The target is a bacterial (S)-ureidoglycine aminohydrolase cupin domain-containing protein.

Target sequence: MNPVPLHRESVVPQTSRPDPSRLVAGDPVHTTWNVEERGALFAGIWQSTPGKWRVAYDEWEYVHILSGHSVLTDDQGSETVLKTGDRWIIRPGFSGTWEVIETTVKDYVILA

Starting minibinder: QKLRPVIITEEELSKIDFPGIMSVQLKNGKTFYVDTEGIVYAVNQTISEEELERLERIVEMLDRINR

In silico complex, binder last:
């Protein structure tokens, strides 16, 4: 099995918006380029335009911010700033908000 | 989630307010729109049972990736 590049160019993008019940502010538009799906594992690239919505993770996610500026805030008000070059692991059970201040692009590896 | 397809025109699409709409493109180049109620809008085109099953898997994937 040959290595594959983690590139947007070879993948058909999918577009979505947060469910209206989770939307807090703005009109964020998500674009997903999912490059690899192996059972419950997903790897790809994601983009969101500015806005804010509620999140609740059942999944494990490794994230690497390629560009932009976002802030994760948990239900206790604790903030994690996501800027270009930052790498984080979001663990199952995280609940709070994702706010995109500047259009944010990330690599992800998700174990669902 | 079980999706329900509807064939519509471009004019009909332009009149629908789609908060939370997904835009899903299959490898064969066809694009479908999926609303939060599970309705699949096929603009001036039909959708096969195989295409619908593939859309259902993509929607499930997006639900897990976008939170």
């Amino acid at each position: 099995m040959n290595p594959v590049p983690l590139h947007r160019e070879s993948v058909v993008p999918q577009t979505s918006r947060p469910d209206p019940s989770r939307l807090v502010a703005g009109d964020p538009v998500h674009t997903t380029w999912n490059v690899e799906e192996r059972g419950a594992l997903f790897a790809g690239i994601w983009q969101s335009t500015p806005g804010k919505w509620r999140v609740a993770y059942d999944e494990w996610e490794y994230v690497h911010i390629l560009s932009g500026h976002s802030v994760l805030t948990d239900d206790q008000g604790s903030e994690t700033v996501l800027k270009t070059g930052d790498r984080w692991i979001i663990r199952p059970g995280f609940s709070g908000t994702w706010e995109v201040i500047e259009t944010t692009v990330k690599d992800y590896v998700i174990l669902a | 989630q079980k999706l329900r397809p509807v064939i519509i025109t471009e004019e009909e699409l332009s009149k629908i307010d789609f908060p939370g709409i997904m835009s899903v493109q299959l490898k064969n180049g066809k694009t479908f729109y999926v609303d939060t109620e599970g309705i699949v809008y096929a603009v001036n085109q039909t959708i096969s049972e195989e295409e619908l099953e593939r859309l259902e898997r993509i929607v499930e994937m997006l639900d897990r990736i976008n939170r």

All structures and effects described here come from computational prediction, and real binding may differ.

Is Pro19Met harmful or helpful to the complex? Neither: the prediction is roughly neutral. Pro19 sits in a binder loop and only grazes the target's Pro20. The methionine variant cannot be placed reliably, so its contacts are unknown, and the starting design stays.

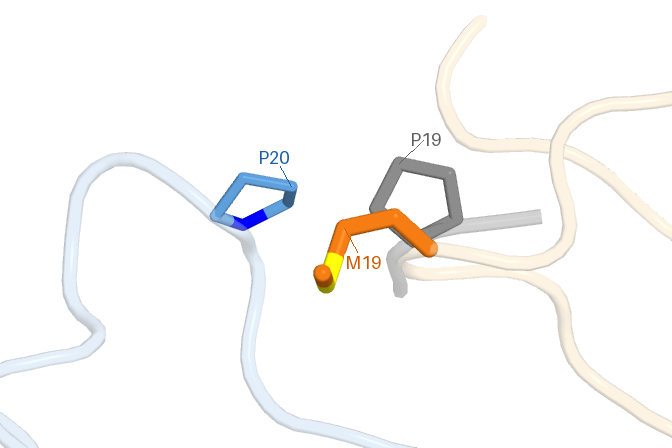
Pro19Met beside the target's Pro20, with the old side chain in gray, the new one in orange and the target in blue. Each close-up shows one of several predicted models, with close polar atoms joined by dashes; a bond that most other predictions lack is treated as absent in the text.

Is Met61Arg likely to strengthen binding? No, it is predicted to weaken it. Met61, on the binder's second helix, rests against the target's Asn34 and Phe42. There is no dependable structure for the arginine variant, but a charged group may be a poor substitute for a greasy side chain beside that aromatic ring.

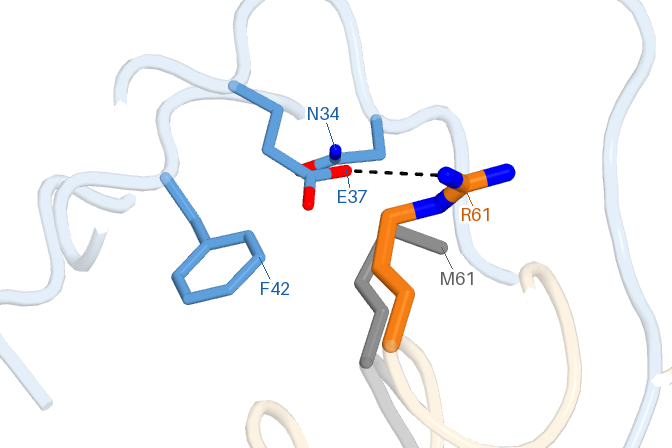
Met61Arg with the target's Asn34, Glu37 and Phe42.

Is binding lost with Ile58Gln and Asn66Asp together? Yes, predicted binding declines. On the binder, Ile58 in the second helix touches the target's Gln14, while Asn66, just past that helix, hydrogen-bonds to the target's His30 and Trp46. The mutations make one site polar and the other charged, but the new arrangement is uncertain, and neither can be blamed alone.

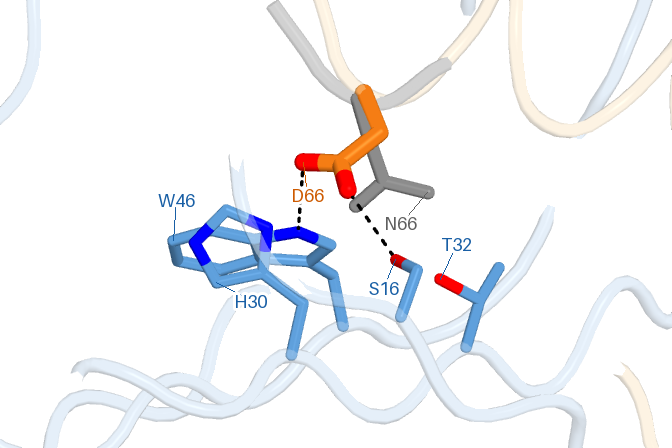
Asn66Asp among the target's Ser16, His30, Thr32 and Trp46.

Should we worry that Gln25Asn might wreck binding? No, it is expected to enhance it. Gln25, on the binder's second strand, touches the target's Val12 and makes a backbone hydrogen bond to its Gln14. Asparagine keeps both and adds a hydrogen bond to the backbone of the target's Pro13, probably because the shorter side chain places its amide better. This becomes the best design so far.

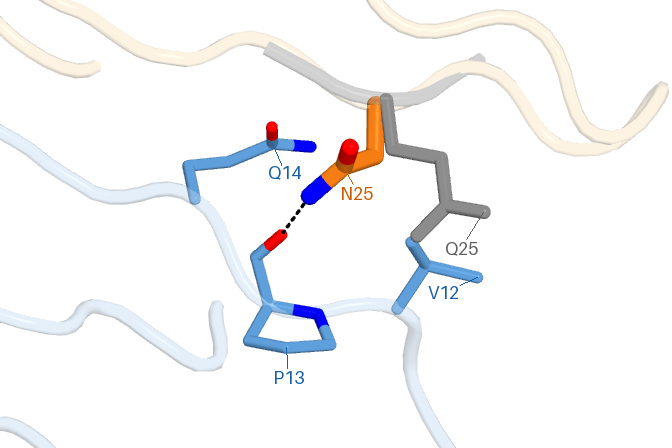
Gln25Asn alongside the target's Val12, Pro13 and Gln14.

Does Ile58Asp weaken or strengthen the association? It weakens it in the model. Isoleucine's contact with the target's Gln14 gives way to a negative charge near the target's Glu37. Lost packing and repulsion between the two acids are both plausible costs, and the binder keeps Ile58.

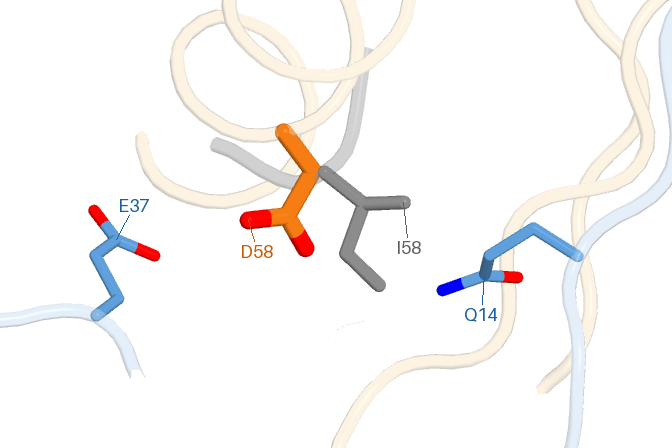
Ile58Asp with the target's Gln14 and Glu37.

Does Met22His help or harm the complex? It is predicted to help. Methionine at this position on the binder's second strand only brushes the target's Thr15 and Ser16, whereas histidine hydrogen-bonds to that serine. A polar ring seems a better partner for the hydroxyl. Elsewhere, the binder's Phe18 gains contact with the target's Arg17 and Pro20, and binder Asn66 gains a backbone hydrogen bond to target Arg22. His22 is carried forward with Asn25.

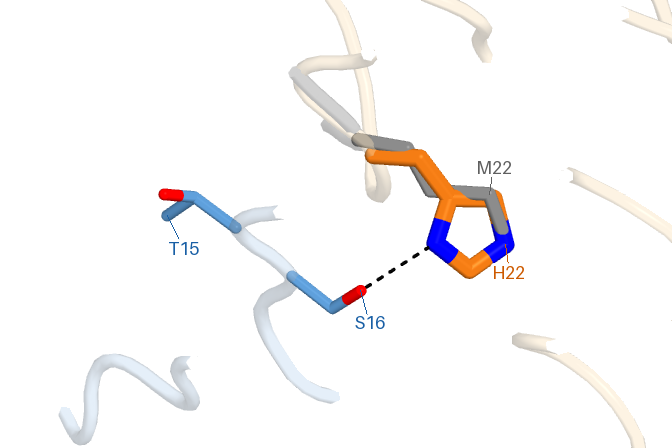
Met22His next to the target's Thr15 and Ser16.

Are Val24Ser and Asn25His likely to tighten binding? No, the pair is predicted to weaken it greatly. Binder position 24 hardly reaches the target's Gln14 as either valine or serine. His25 keeps the backbone bond to Gln14 but loses asparagine's contacts with the target's Val12 and Pro13. Hydrogen bonds also vanish from the binder's Ile21, His22 and Asn66 to the target's Arg17, Ser16 and Arg22, respectively. The strand appears to loosen, though either mutation could be responsible.

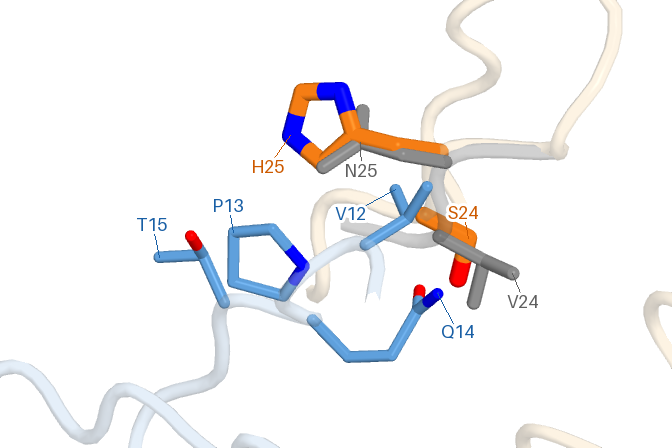
Val24Ser and Asn25His with the target's Val12, Pro13, Gln14 and Thr15.

Does Ile65Phe cost any binding? Yes, computed binding falls. Ile65, on the binder's second helix, nestles among the target's Thr32, Asn34, Phe42, Tyr108 and Ile110. Phenylalanine loses the Asn34 contact, and the neighboring binder residue Asn66 loses its hydrogen bonds to the target's Thr32 and Trp46. The ring may be too bulky for this largely hydrophobic patch.

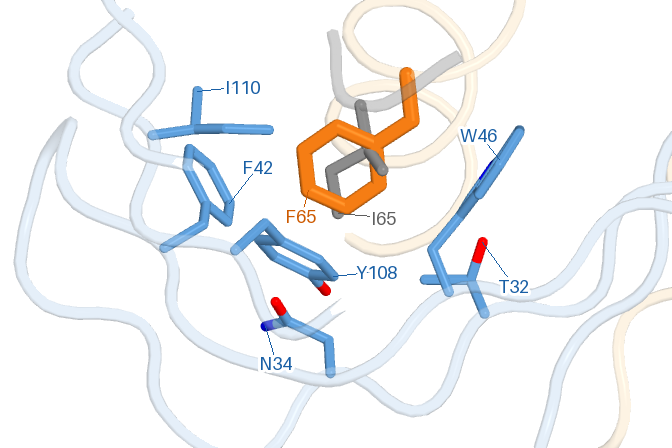
Ile65Phe amid the target's Thr32, Asn34, Phe42, Trp46, Tyr108 and Ile110.

Is Leu62Ile cause for worry? Yes, binding is predicted to worsen sharply. From the binder's second helix, Leu62 reaches the target's Gln14 and Thr32, but isoleucine reaches only Gln14. The binder's His22 also loses its hydrogen bond to the target's Ser16, and new contacts, including a salt bridge from binder Arg57 to target Glu37, do not compensate. Since the two side chains are isomers, the position of the branch probably matters.

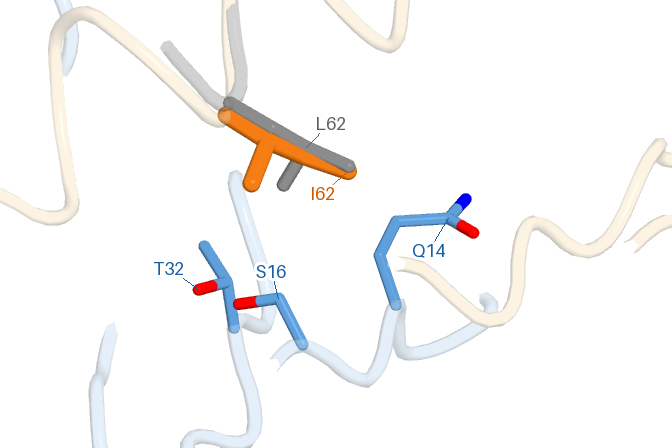
Leu62Ile with the target's Gln14, Ser16 and Thr32.

Does Thr36Leu loosen or tighten the association? It does neither appreciably, according to the prediction. Thr36, in a binder loop, skims the target's Asp19 and Pro20. Leucine settles against Asp19 but offers nothing to its charge, while the binder's Phe18 and Arg67 lose contacts with the target's Pro20 and Arg22, respectively. Gains and losses may cancel, and the best design so far is unchanged.

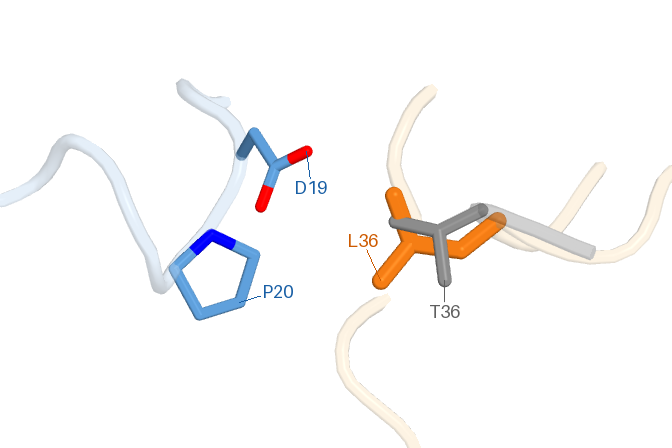
Thr36Leu near the target's Asp19 and Pro20.

Is Ile65Tyr helpful or harmful? Very harmful, the model predicts. Of the target patch that isoleucine covers, tyrosine touches only Ile110, and the binder's Asn66 again loses its bonds to the target's Thr32 and Trp46. As with phenylalanine, the ring seems to fit poorly, and the added hydroxyl may be harder still to accommodate.

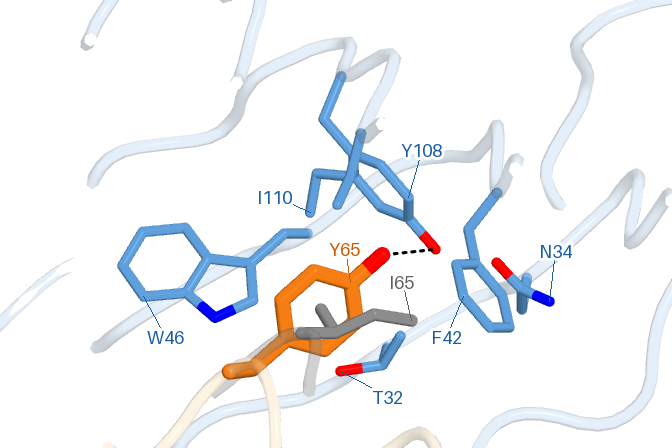
Ile65Tyr amid the target's Thr32, Asn34, Phe42, Trp46, Tyr108 and Ile110.

Is Val24Glu likely to improve binding? No, predicted binding is far weaker. Glutamate makes a backbone hydrogen bond to the target's Gln14, which valine scarcely contacts. However, the binder's Ile21 and Ser23 lose their backbone pairing with the target's Arg17 and Thr15, and binder His22 lets go of target Ser16. Valine favors strands and may hold this one in place, which would also fit the result for the design containing Val24Ser.

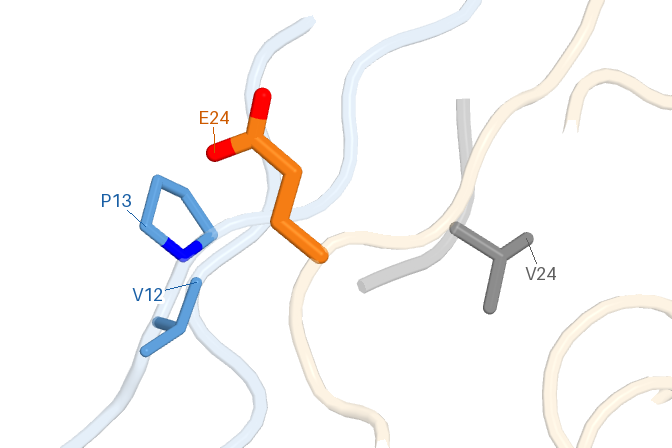
Val24Glu near the target's Val12 and Pro13, with the old binder overlaid on the new pose.

Is binding lost with Ser23Ile? No, the model predicts a gain. On the binder's second strand, Ser23 pairs backbone to backbone with the target's Thr15. Isoleucine preserves that pairing and also leans against the threonine. Its branched, strand-favoring side chain plausibly adds both contact and stability. Ile23 joins the best design so far.

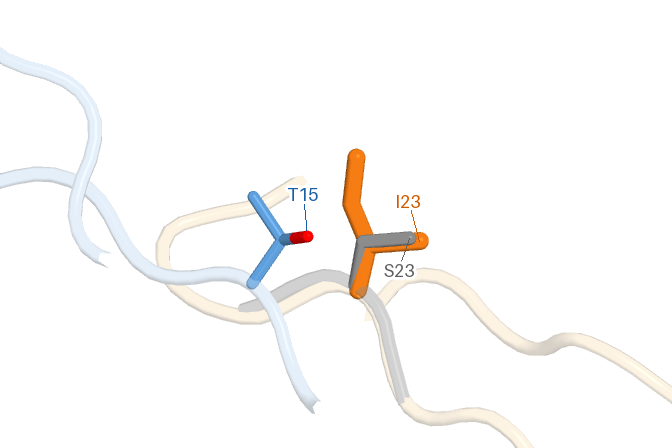
Ser23Ile beside the target's Thr15.

Should we fear for binding with Ile23Asn and Met61Leu? Yes, it is expected to become much worse. The binder's Asn23 keeps the backbone bond to the target's Thr15 but gives up the packing, while Leu61 still touches the target's Asn34 and Phe42. Among other shifts, the binder's Phe18 and Ile65 lose contact with the target's Arg17 and Asn34, respectively. The lost packing at position 23 may contribute, but the two mutations' effects cannot be separated.

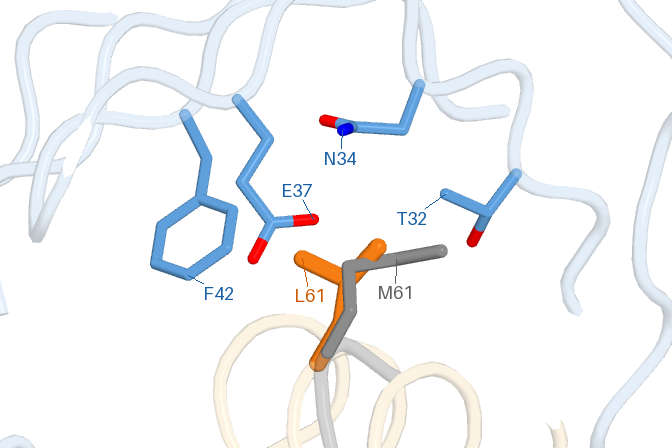
Met61Leu with the target's Thr32, Asn34, Glu37 and Phe42.

Does Asn66Glu weaken or strengthen the association? It is predicted to weaken it. The binder's Asn66 hydrogen-bonds to the target's Thr32 and Trp46, whereas glutamate bonds to His30 and Trp46 and touches Ser16. Next door, the binder's Arg67 loses its contact with the target's Tyr57 and its salt bridges to the target's Glu59 and Glu61. The longer, charged side chain may pull the binder's tail out of position.

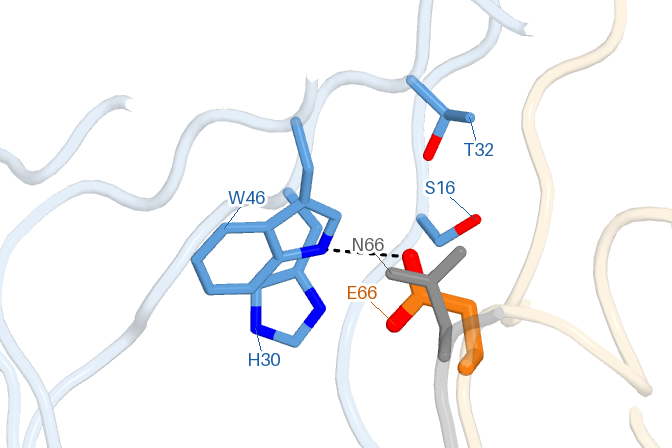
Asn66Glu among the target's Ser16, His30, Thr32 and Trp46.

Are Ile21Tyr and Thr36Ser harmful or helpful together? Helpful, by the prediction. On the binder's second strand, Tyr21 retains isoleucine's backbone bond to the target's Arg17 and contact with its Asp19, and adds contact with its Pro18. Aromatic rings often sit well against proline. In the binder's loop, Ser36 hydrogen-bonds to that same Asp19, which threonine only skimmed. Either mutation or both could supply the gain, and both are kept.

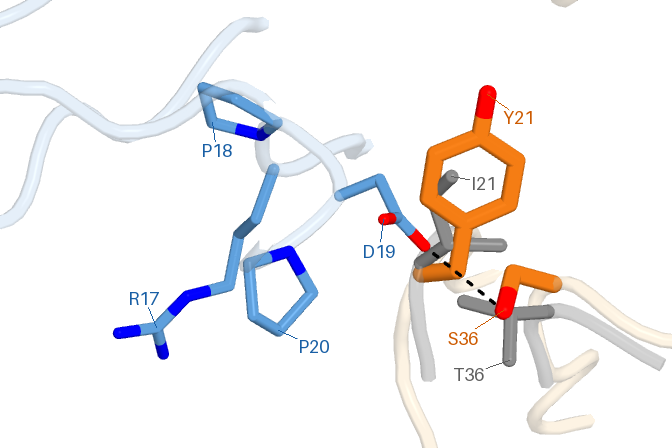
Ile21Tyr and Thr36Ser with the target's Arg17, Pro18, Asp19 and Pro20.

The best design overall combines Ile21Tyr, Met22His, Ser23Ile, Gln25Asn and Thr36Ser. Its predicted binding is far better than the starting design's, and its interface is modelled with confidence.

Final sequence: QKLRPVIITEEELSKIDFPGYHIVNLKNGKTFYVDSEGIVYAVNQTISEEELERLERIVEMLDRINR

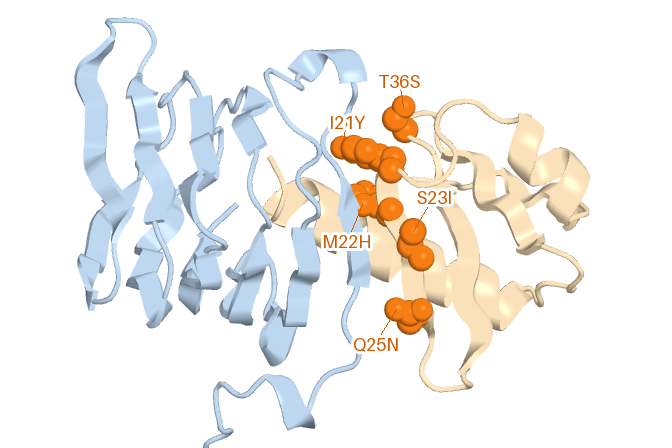
The final complex, with the target in pale blue, the binder in pale orange and the side chains that differ from the start as orange spheres.

For this target, the predictions favor a binder strand lying along target residues Pro13 to Asp19, paired through the backbone at binder positions 21 and 23. Along that strand, they prefer a hydrogen-bonding histidine at 22, a branched hydrophobic residue at 23 and a short amide at 25. Tyrosine at 21 and serine at loop position 36 are favored as a pair.

The binder's second helix and tail carry most of the remaining interface. Here the predictions favor nonaromatic hydrophobic side chains: Ile58 and Leu62 against the target's Gln14, Met61 against its Asn34 and Phe42, and Ile65 against its Thr32, Tyr108 and Ile110. The binder's neutral Asn66 supplies hydrogen bonds to the target's Thr32 and Trp46. On the binder, the predictions argue against acids at 24, 58 or 66, arginine at 61, isoleucine at 62 and aromatic rings at 65.